# Reshaping a minibinder for a carboxymuconolactone decarboxylase family protein

The surface covered by this binder consisted of a loop rich in glycine and arginine, together with the helices beside it. It belonged to the target, a carboxymuconolactone decarboxylase family protein from the Rhizobium/Agrobacterium group.

Target sequence: MRLNPPRPDEYSEEQQTVHDEILQGPRGRVRGPLALWLHRPQLARHAQALGEYCRYGSSLPPMLSEIAVLALASIWRAELPWYSHQKDAIDHGVDVSVIEALRRHEEPDFKDEAALAVYRVVTELVKDRVLSEQTYHSAVGLIGKDGMVDLIGIIGYYTMIAMTVTAFELPLPEGVAKQFA

The starting design was a helical minibinder of 73 residues: MTKAEKVAEVVAEMEDLVRRIAEGTAEGEEARVLLYKARQTFKAAGVSQKDPEYRGLFEAIRAFIQASPPDDA

Modelled complex:
């Protein structure tokens, strides 16, 4: 790990305040990227608030949100979000076959049209940095304008997570095998 | 719905969740979602979570969440 999170016994007053705010919220703890962001307490406050919205207040059904996160994590080869979102995805109805296809960087055989549309938005934006007319209109037709805006929020937030994990080399938990070469 | 009615609705949901926590039938994810909703609803209505009428509900739900945290990242 290139940069360790601030040590709790060495927190500044502002770090302690933001840590406690996160602890009192729906996450219930401060670990991983959130703990690292505490080097800049105001950044941590704003970034984690976006993450809470994306996780707990989004207009997207959780299954679609988790497909978006896993697709993004696979493209980025971001091991930590890939690992930590596996159970959430399965619990919200994402087929194991879809997860395996995402791991192999292959388009899954989606049964749900909205899931396919979400996957294609993520793939085009993250890989190609453009979005085709067909993919845009298909997604809006299936998840609505509100869903599309929230999907962009999820992609943006989890790209920041992926960049944090990659830039600072945040490790997987002990005993967890890497899934990307 | 008015802001007051939204607060009353979410308080009823919180009371139900706290009862289910005591019965051992609550799940961590539902508690995290409800805490988010409750905090947003109270903020929008200008109602304090620390008000004696509500403080106990928030404390019970937060304690449950902290015992059942989500996975990292």

Helices 2 and 3 of the binder, and the beginning of its C-terminal tail, lay against the target's L23–R29 stretch and a helical patch around target Y56. Every structure and outcome here was computed by prediction, and none was measured in an assay. Each variant was made from the running best and compared with it.

## The binder's helical face

The first variant carried the swap E29Y in helix 2, where the glutamate had only grazed target Y56 and H92. Swapping in tyrosine was predicted to give a stronger binder, and this became the running best. The ring lay against target Y56, P62 and H92, while binder R32 gained hydrogen bonds to the backbone of target P26 and R27. A broad aromatic side chain probably suited this patch of rings better than a carboxylate.

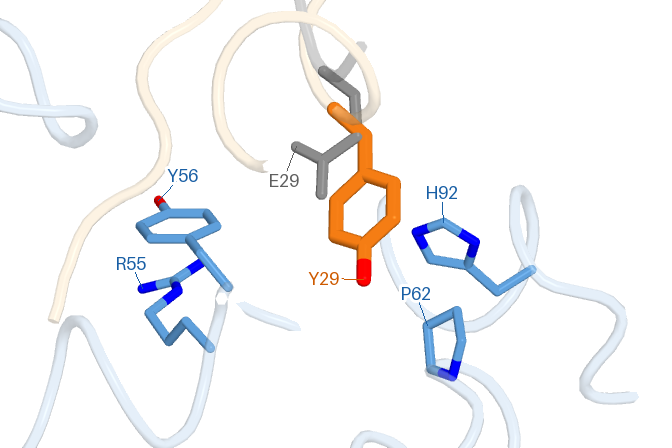
Close-up of E29Y with target R55, Y56, P62 and H92, showing the old side chain in gray, the new one in orange and target residues in blue. Here and below, any dashes link polar atoms that lie close in one sampled model; a bond that most other predictions lack is treated as absent in the text.

Next came L35K with I65L. Binder L35 had rested on target G25, and I65 on target P26. Predicted engagement fell sharply, and the pair was discarded. K35 hydrogen-bonded to the target's Q24 backbone and touched its G25 and P26, but L65 hardly reached that proline, and binder Q66 lost its hold on target L23 and G28. The new bond may have been poor compensation for a looser helix 3.

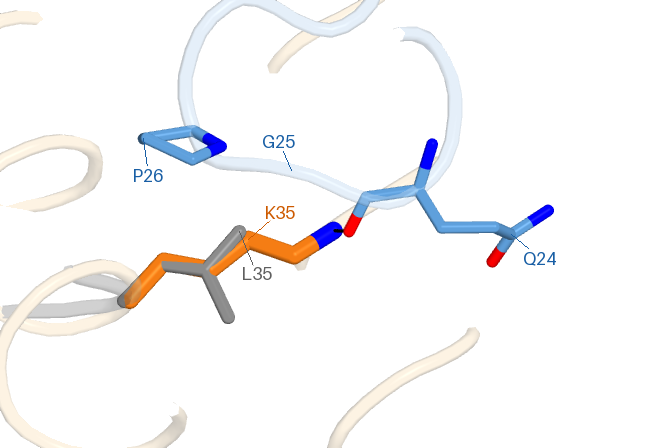
Close-up of L35K with target Q24, G25 and P26.

R32H was tried with D72Y. Binder R32 had bonded to the target's P26 and R27 backbone and leaned on its Y56, while D72 had formed a salt bridge with target R31 and a backbone hydrogen bond to target R55. Binding was expected to decrease greatly, so neither swap was kept. H32 bonded to target P26 and Y56 but no longer to R27, and Y72 traded its polar links for contact with target R31, L80 and P173. Either loss could have mattered.

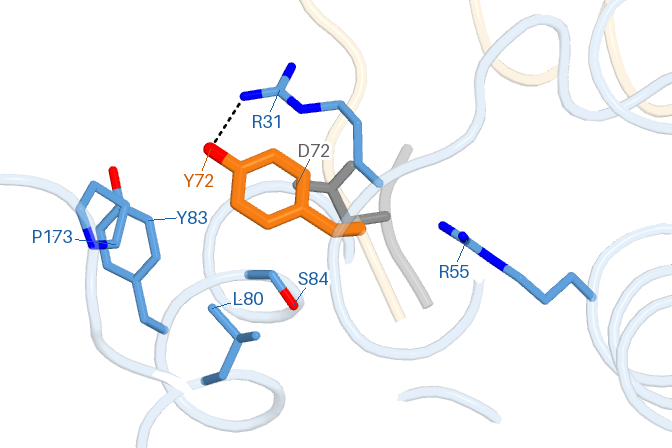
Close-up of D72Y with target residues including R31, R55, L80 and P173.

The swap R62F replaced a helix 3 arginine that had lain along target Q24 and hydrogen-bonded to its backbone. The change decreased predicted affinity and was set aside. Phenylalanine still touched target Q24 but could not supply the bond, and binder Q66 shifted its own bond from target L23 to G28. This edge of the site seemed to prefer a polar partner.

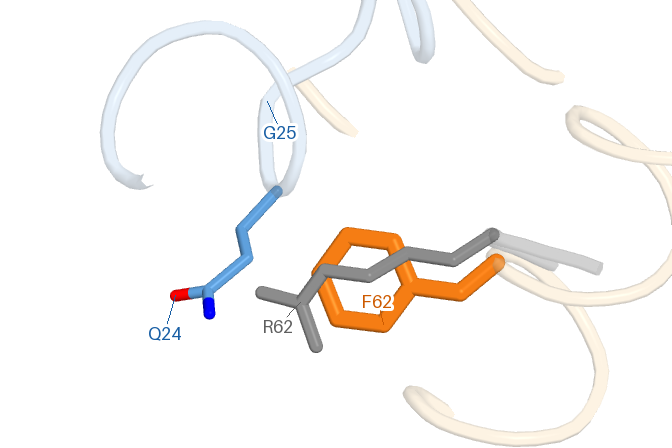
Close-up of R62F with target Q24 and G25.

Y29L and R32N together altered the binder's ring against target Y56, P62 and H92 and its arginine on the P26–R27 backbone. Modelled binding was severely impaired, and the running best stood. L29 merely brushed target D88, while N32 kept the bond to target P26 but lost the one to R27. Both replacements were shorter and probably could not span the same surface.

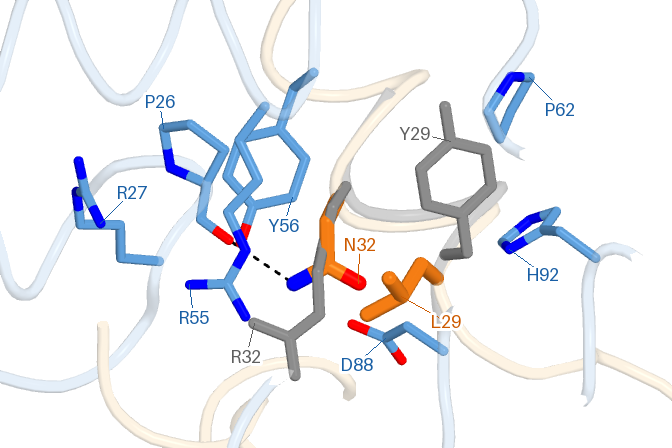
Close-up of R32N and Y29L with target residues including P26, R27, Y56, D88 and H92.

I65E put a carboxylate where the binder's isoleucine had met target P26. The swap was predicted to leave a far weaker binder and was dropped. The glutamate could not be placed against the target with confidence, so no new contacts could be read. A negative charge beside a proline ring and backbone carbonyls was plausibly unfavorable.

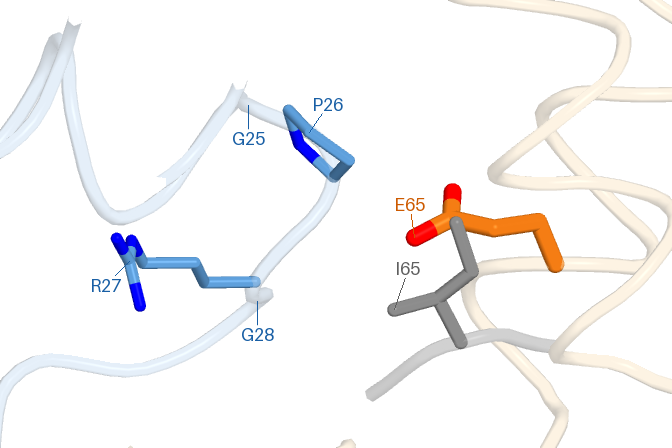
Close-up of I65E with target G25, P26, R27 and G28.

## The tail and the residues across from it

D71E and D72G changed neighboring acids in the binder's tail. D71 had formed a salt bridge with target R55 and a hydrogen bond to target Y56, close to the like charge of target D88. D72 had paired with target R31. Predicted engagement improved, and both swaps entered the running best. E71 retained the links to target R55 and Y56. G72 gave up its salt bridge but bonded through its backbone to target R55 and D88, and binder A73 gained a backbone bond to target H85. Glycine's flexibility may have let the tail settle, although neither swap was tested alone.

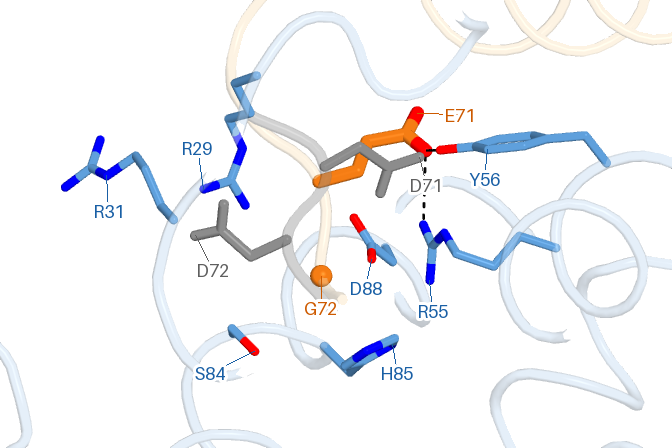
Close-up of D71E and D72G with target residues including R31, R55, Y56, H85 and D88.

The next variant combined I65R and A73F. Binder I65 had touched target P26, and the terminal A73 had made backbone hydrogen bonds to target R27, H85 and Y157. Binding was expected to stay about level, so the running best was unchanged. R65 bonded to the backbone of target L23 and G25, and F73 added contact with target R31, G32, P33, L80 and S84. Binder Q66 and P70 lost contacts with target L23 and R29, respectively, so gains and losses may have cancelled.

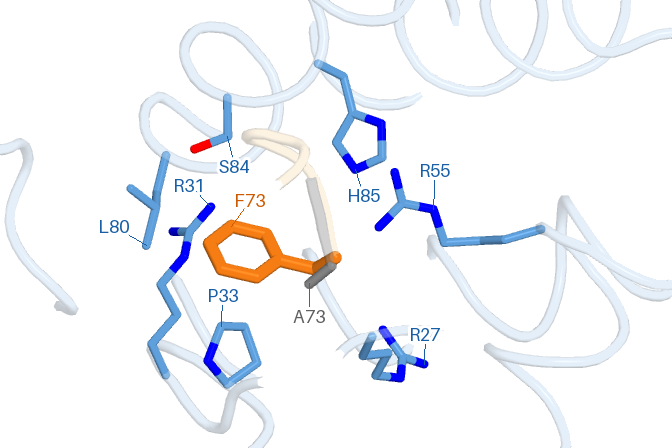
Close-up of A73F with target residues including R31, P33, L80, S84 and H85.

R39T was paired with E71K. Binder R39 had bonded to the target's Q24 backbone and covered its G25, while E71 had held target R55 and Y56. The pair lowered predicted affinity and was not retained. T39 made no lasting contact, and K71 lay against target S84 instead. Threonine was probably too short, and lysine could not replace an acid opposite an arginine.

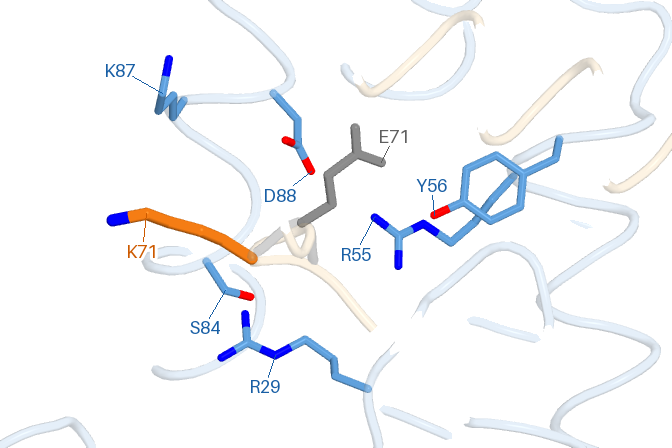
Close-up of E71K with target residues including R55, Y56, S84 and D88.

R32K and E71R again changed the binder's links to the target's P26–R27 backbone and to its R55. Modelled binding was greatly impaired, and the variant was discarded. The binder adopted a different pose, with K32 just brushing target V96 and R71 finding no stable partner. Keeping a positive charge at position 32 did not preserve the arrangement, though the charge reversal at 71 could also have upset it.

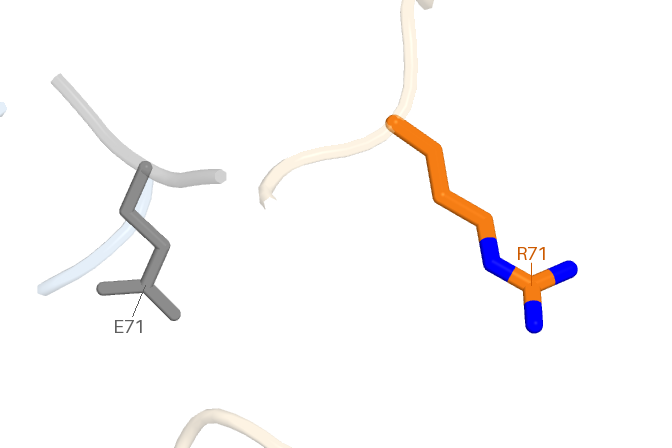
Close-up of E71R, with the earlier binder laid onto the variant's pose and no target residue near enough to be drawn.

## Around target Y56, P26 and Q24

Y36H was combined with E71K. Binder Y36 had spread across target P26, E52, Y53, Y56 and G57, and E71 had paired with target R55. These swaps were predicted to make a much weaker binder and were not kept. H36 gained a hydrogen bond to target E52 but lost Y53 and G57, while K71 rested against target D88. Reduced ring coverage probably compounded the loss of the salt bridge.

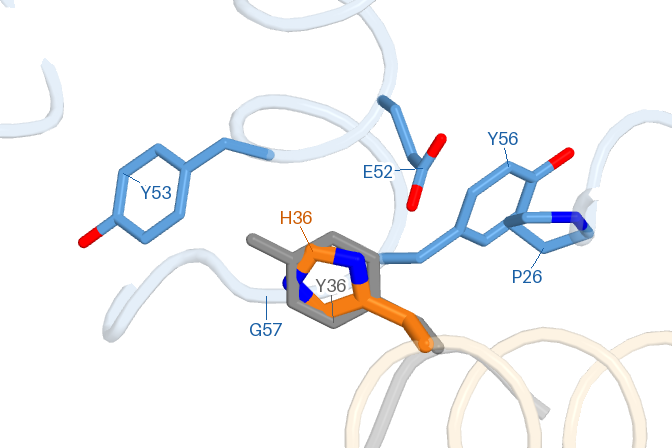
Close-up of Y36H with target P26, E52, Y53, Y56 and G57.

Y36L changed the same broadly contacting tyrosine, this time alongside Q66E, at a glutamine that had bonded to the target's L23 backbone and touched its G28. Predicted engagement was reduced, leaving the running best in place. L36 reached only target Y56, and E66 made just a backbone bond to target R29. A new salt bridge between binder R39 and target E52 apparently did not make up for the lost contacts.

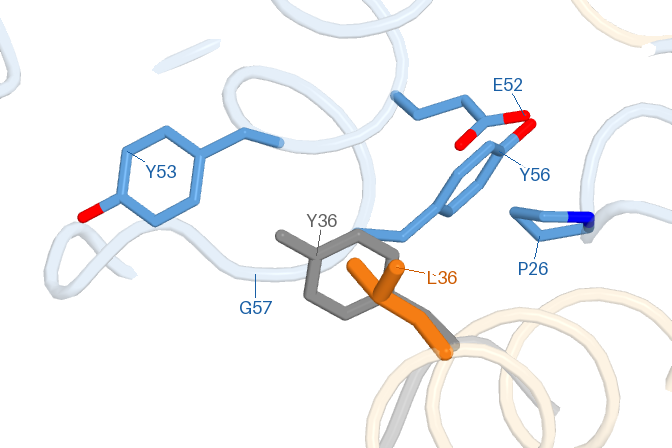
Close-up of Y36L with target P26, E52, Y53, Y56 and G57.

V33S and R62D replaced binder residues that had rested against target Y56 and Q24, respectively. Binding was expected to decrease steeply, and both were dropped. S33 scarcely met target Y56, while D62 still touched target Q24. Lost nonpolar contact and an acid near backbone carbonyls were possible causes, but these modest contact changes did not explain the size of the fall.

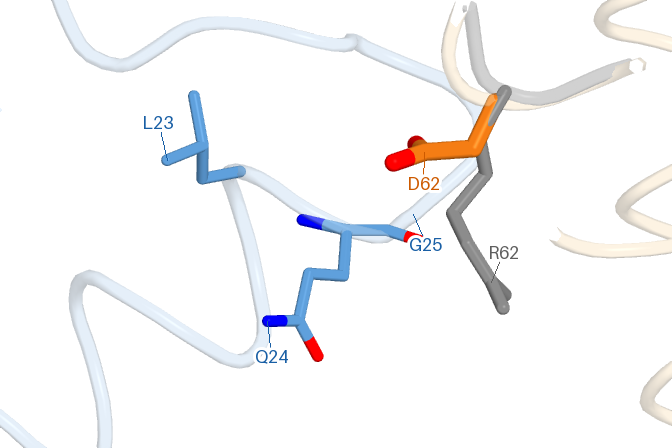
Close-up of R62D with target L23, Q24 and G25.

Y29L was then paired with R62G, removing the binder's ring from target Y56, P62 and H92 and its arginine from target Q24. The change decreased predicted affinity and was not carried forward. Leucine retained only target H92, and glycine had no consistent contact. Both positions covered less surface, and glycine may also have loosened helix 3.

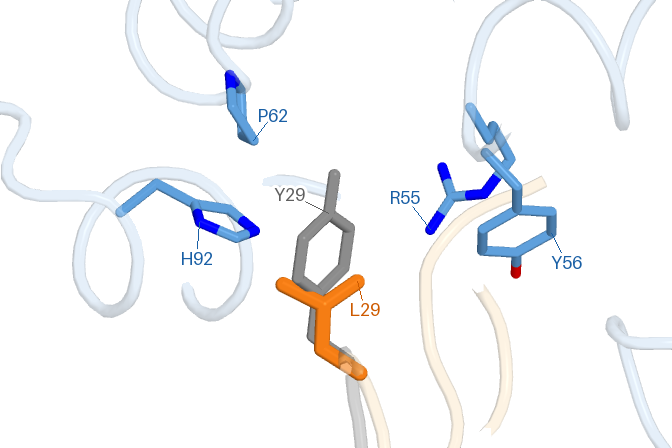
Close-up of Y29L with target R55, Y56, P62 and H92.

R32T changed only the arginine that had bonded to the target's P26–R27 backbone. Modelled binding was heavily impaired, so arginine stayed. Threonine still touched target P26 and Y56 but made neither backbone bond. Binder Y29 and V33 also lost target Y56, and binder Y36 lost target P26. This isolated swap suggested that the arginine's reach and hydrogen bonds seated the surrounding face of helix 2.

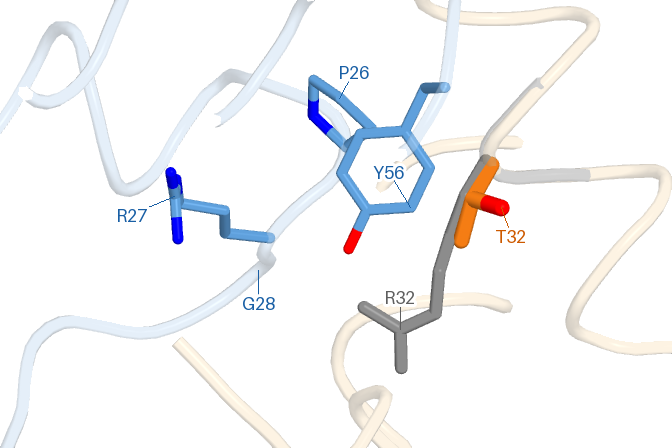
Close-up of R32T with target P26, R27, G28 and Y56.

## The tail and the rim of the helical face

S68L was combined with A73F. Binder S68 had no persistent target contact, and A73 had bonded through its backbone to target R27, H85 and Y157. The swaps were predicted to give a stronger binder, which became the running best. L68 made a backbone bond to target R29. F73 kept the terminal bonds and nestled among target R31, G32, P33, L34, L80, P81 and S84, while binder I65 lost contact with target P26. Filling this partly nonpolar hollow probably helped, but A73F had brought no net gain alongside I65R, so it could not take sole credit.

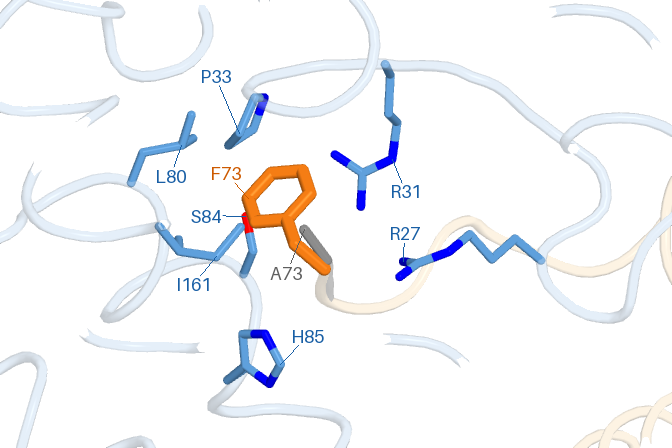
Close-up of A73F with target residues including R31, P33, L80, S84 and H85.

Y29I was tried with Q66M. Binder Y29 had by now added a hydrogen bond to the target's R55 backbone to its contacts with target Y56, P62 and H92. Binder Q66 had bonded to the target's L23 backbone. Predicted engagement declined, and the pair was set aside. I29 kept target Y56 and H92 but lost P62 and the bond, while M66 only skimmed target G28 and R29. Nonpolar side chains apparently could not substitute for these hydrogen bond donors.

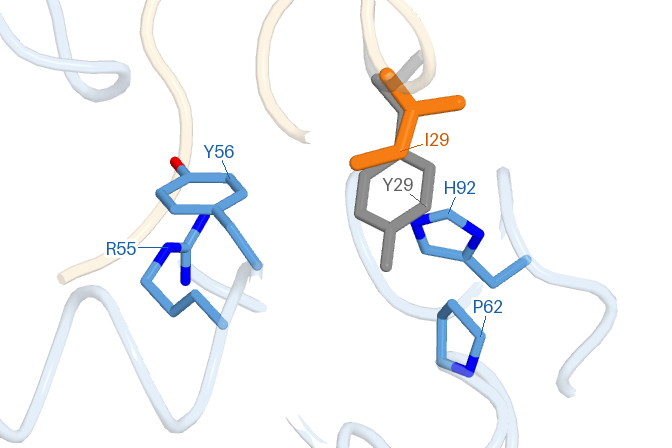
Close-up of Y29I with target R55, Y56, P62 and H92.

## What this target wants from a binder

The best design overall carried E29Y, S68L, D71E, D72G and A73F. It was predicted to bind far better than the starting design, with a confidently modelled interface.

Its sequence was: MTKAEKVAEVVAEMEDLVRRIAEGTAEGYEARVLLYKARQTFKAAGVSQKDPEYRGLFEAIRAFIQALPPEGF

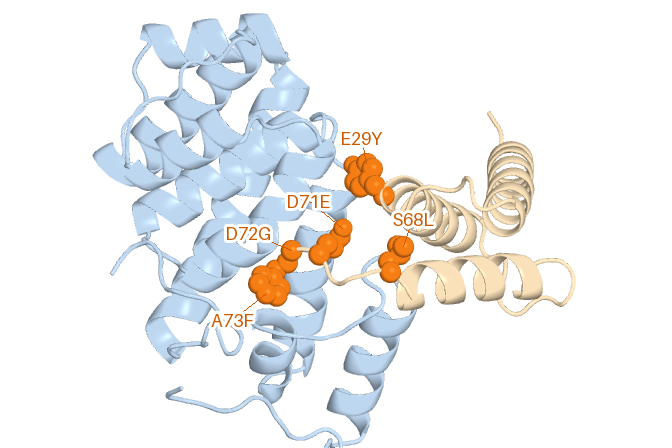
The whole final complex, with the target in pale blue, the binder in pale orange and side chains that differ from the start as orange spheres.

The predictions favored a helix 2 with tyrosines at binder positions 29 and 36, covering the patch around target Y56, and arginine at 32, bonding to the target's P26–R27 backbone. Binder V33 and L35 supplied nonpolar contact, while R39, R62 and Q66 offered long hydrogen bond donors to the target's L23–Q24 edge. In the tail, they favored an acid at 71 facing target R55, glycine at 72, and leucine at 68 together with phenylalanine at 73, whose ring sat by target P33 and L80.

Single swaps argued against threonine at binder position 32, phenylalanine at 62 and glutamate at 65. Less directly, paired swaps argued against any other replacement tried for R32, smaller side chains in place of either tyrosine, and a positive charge at 71.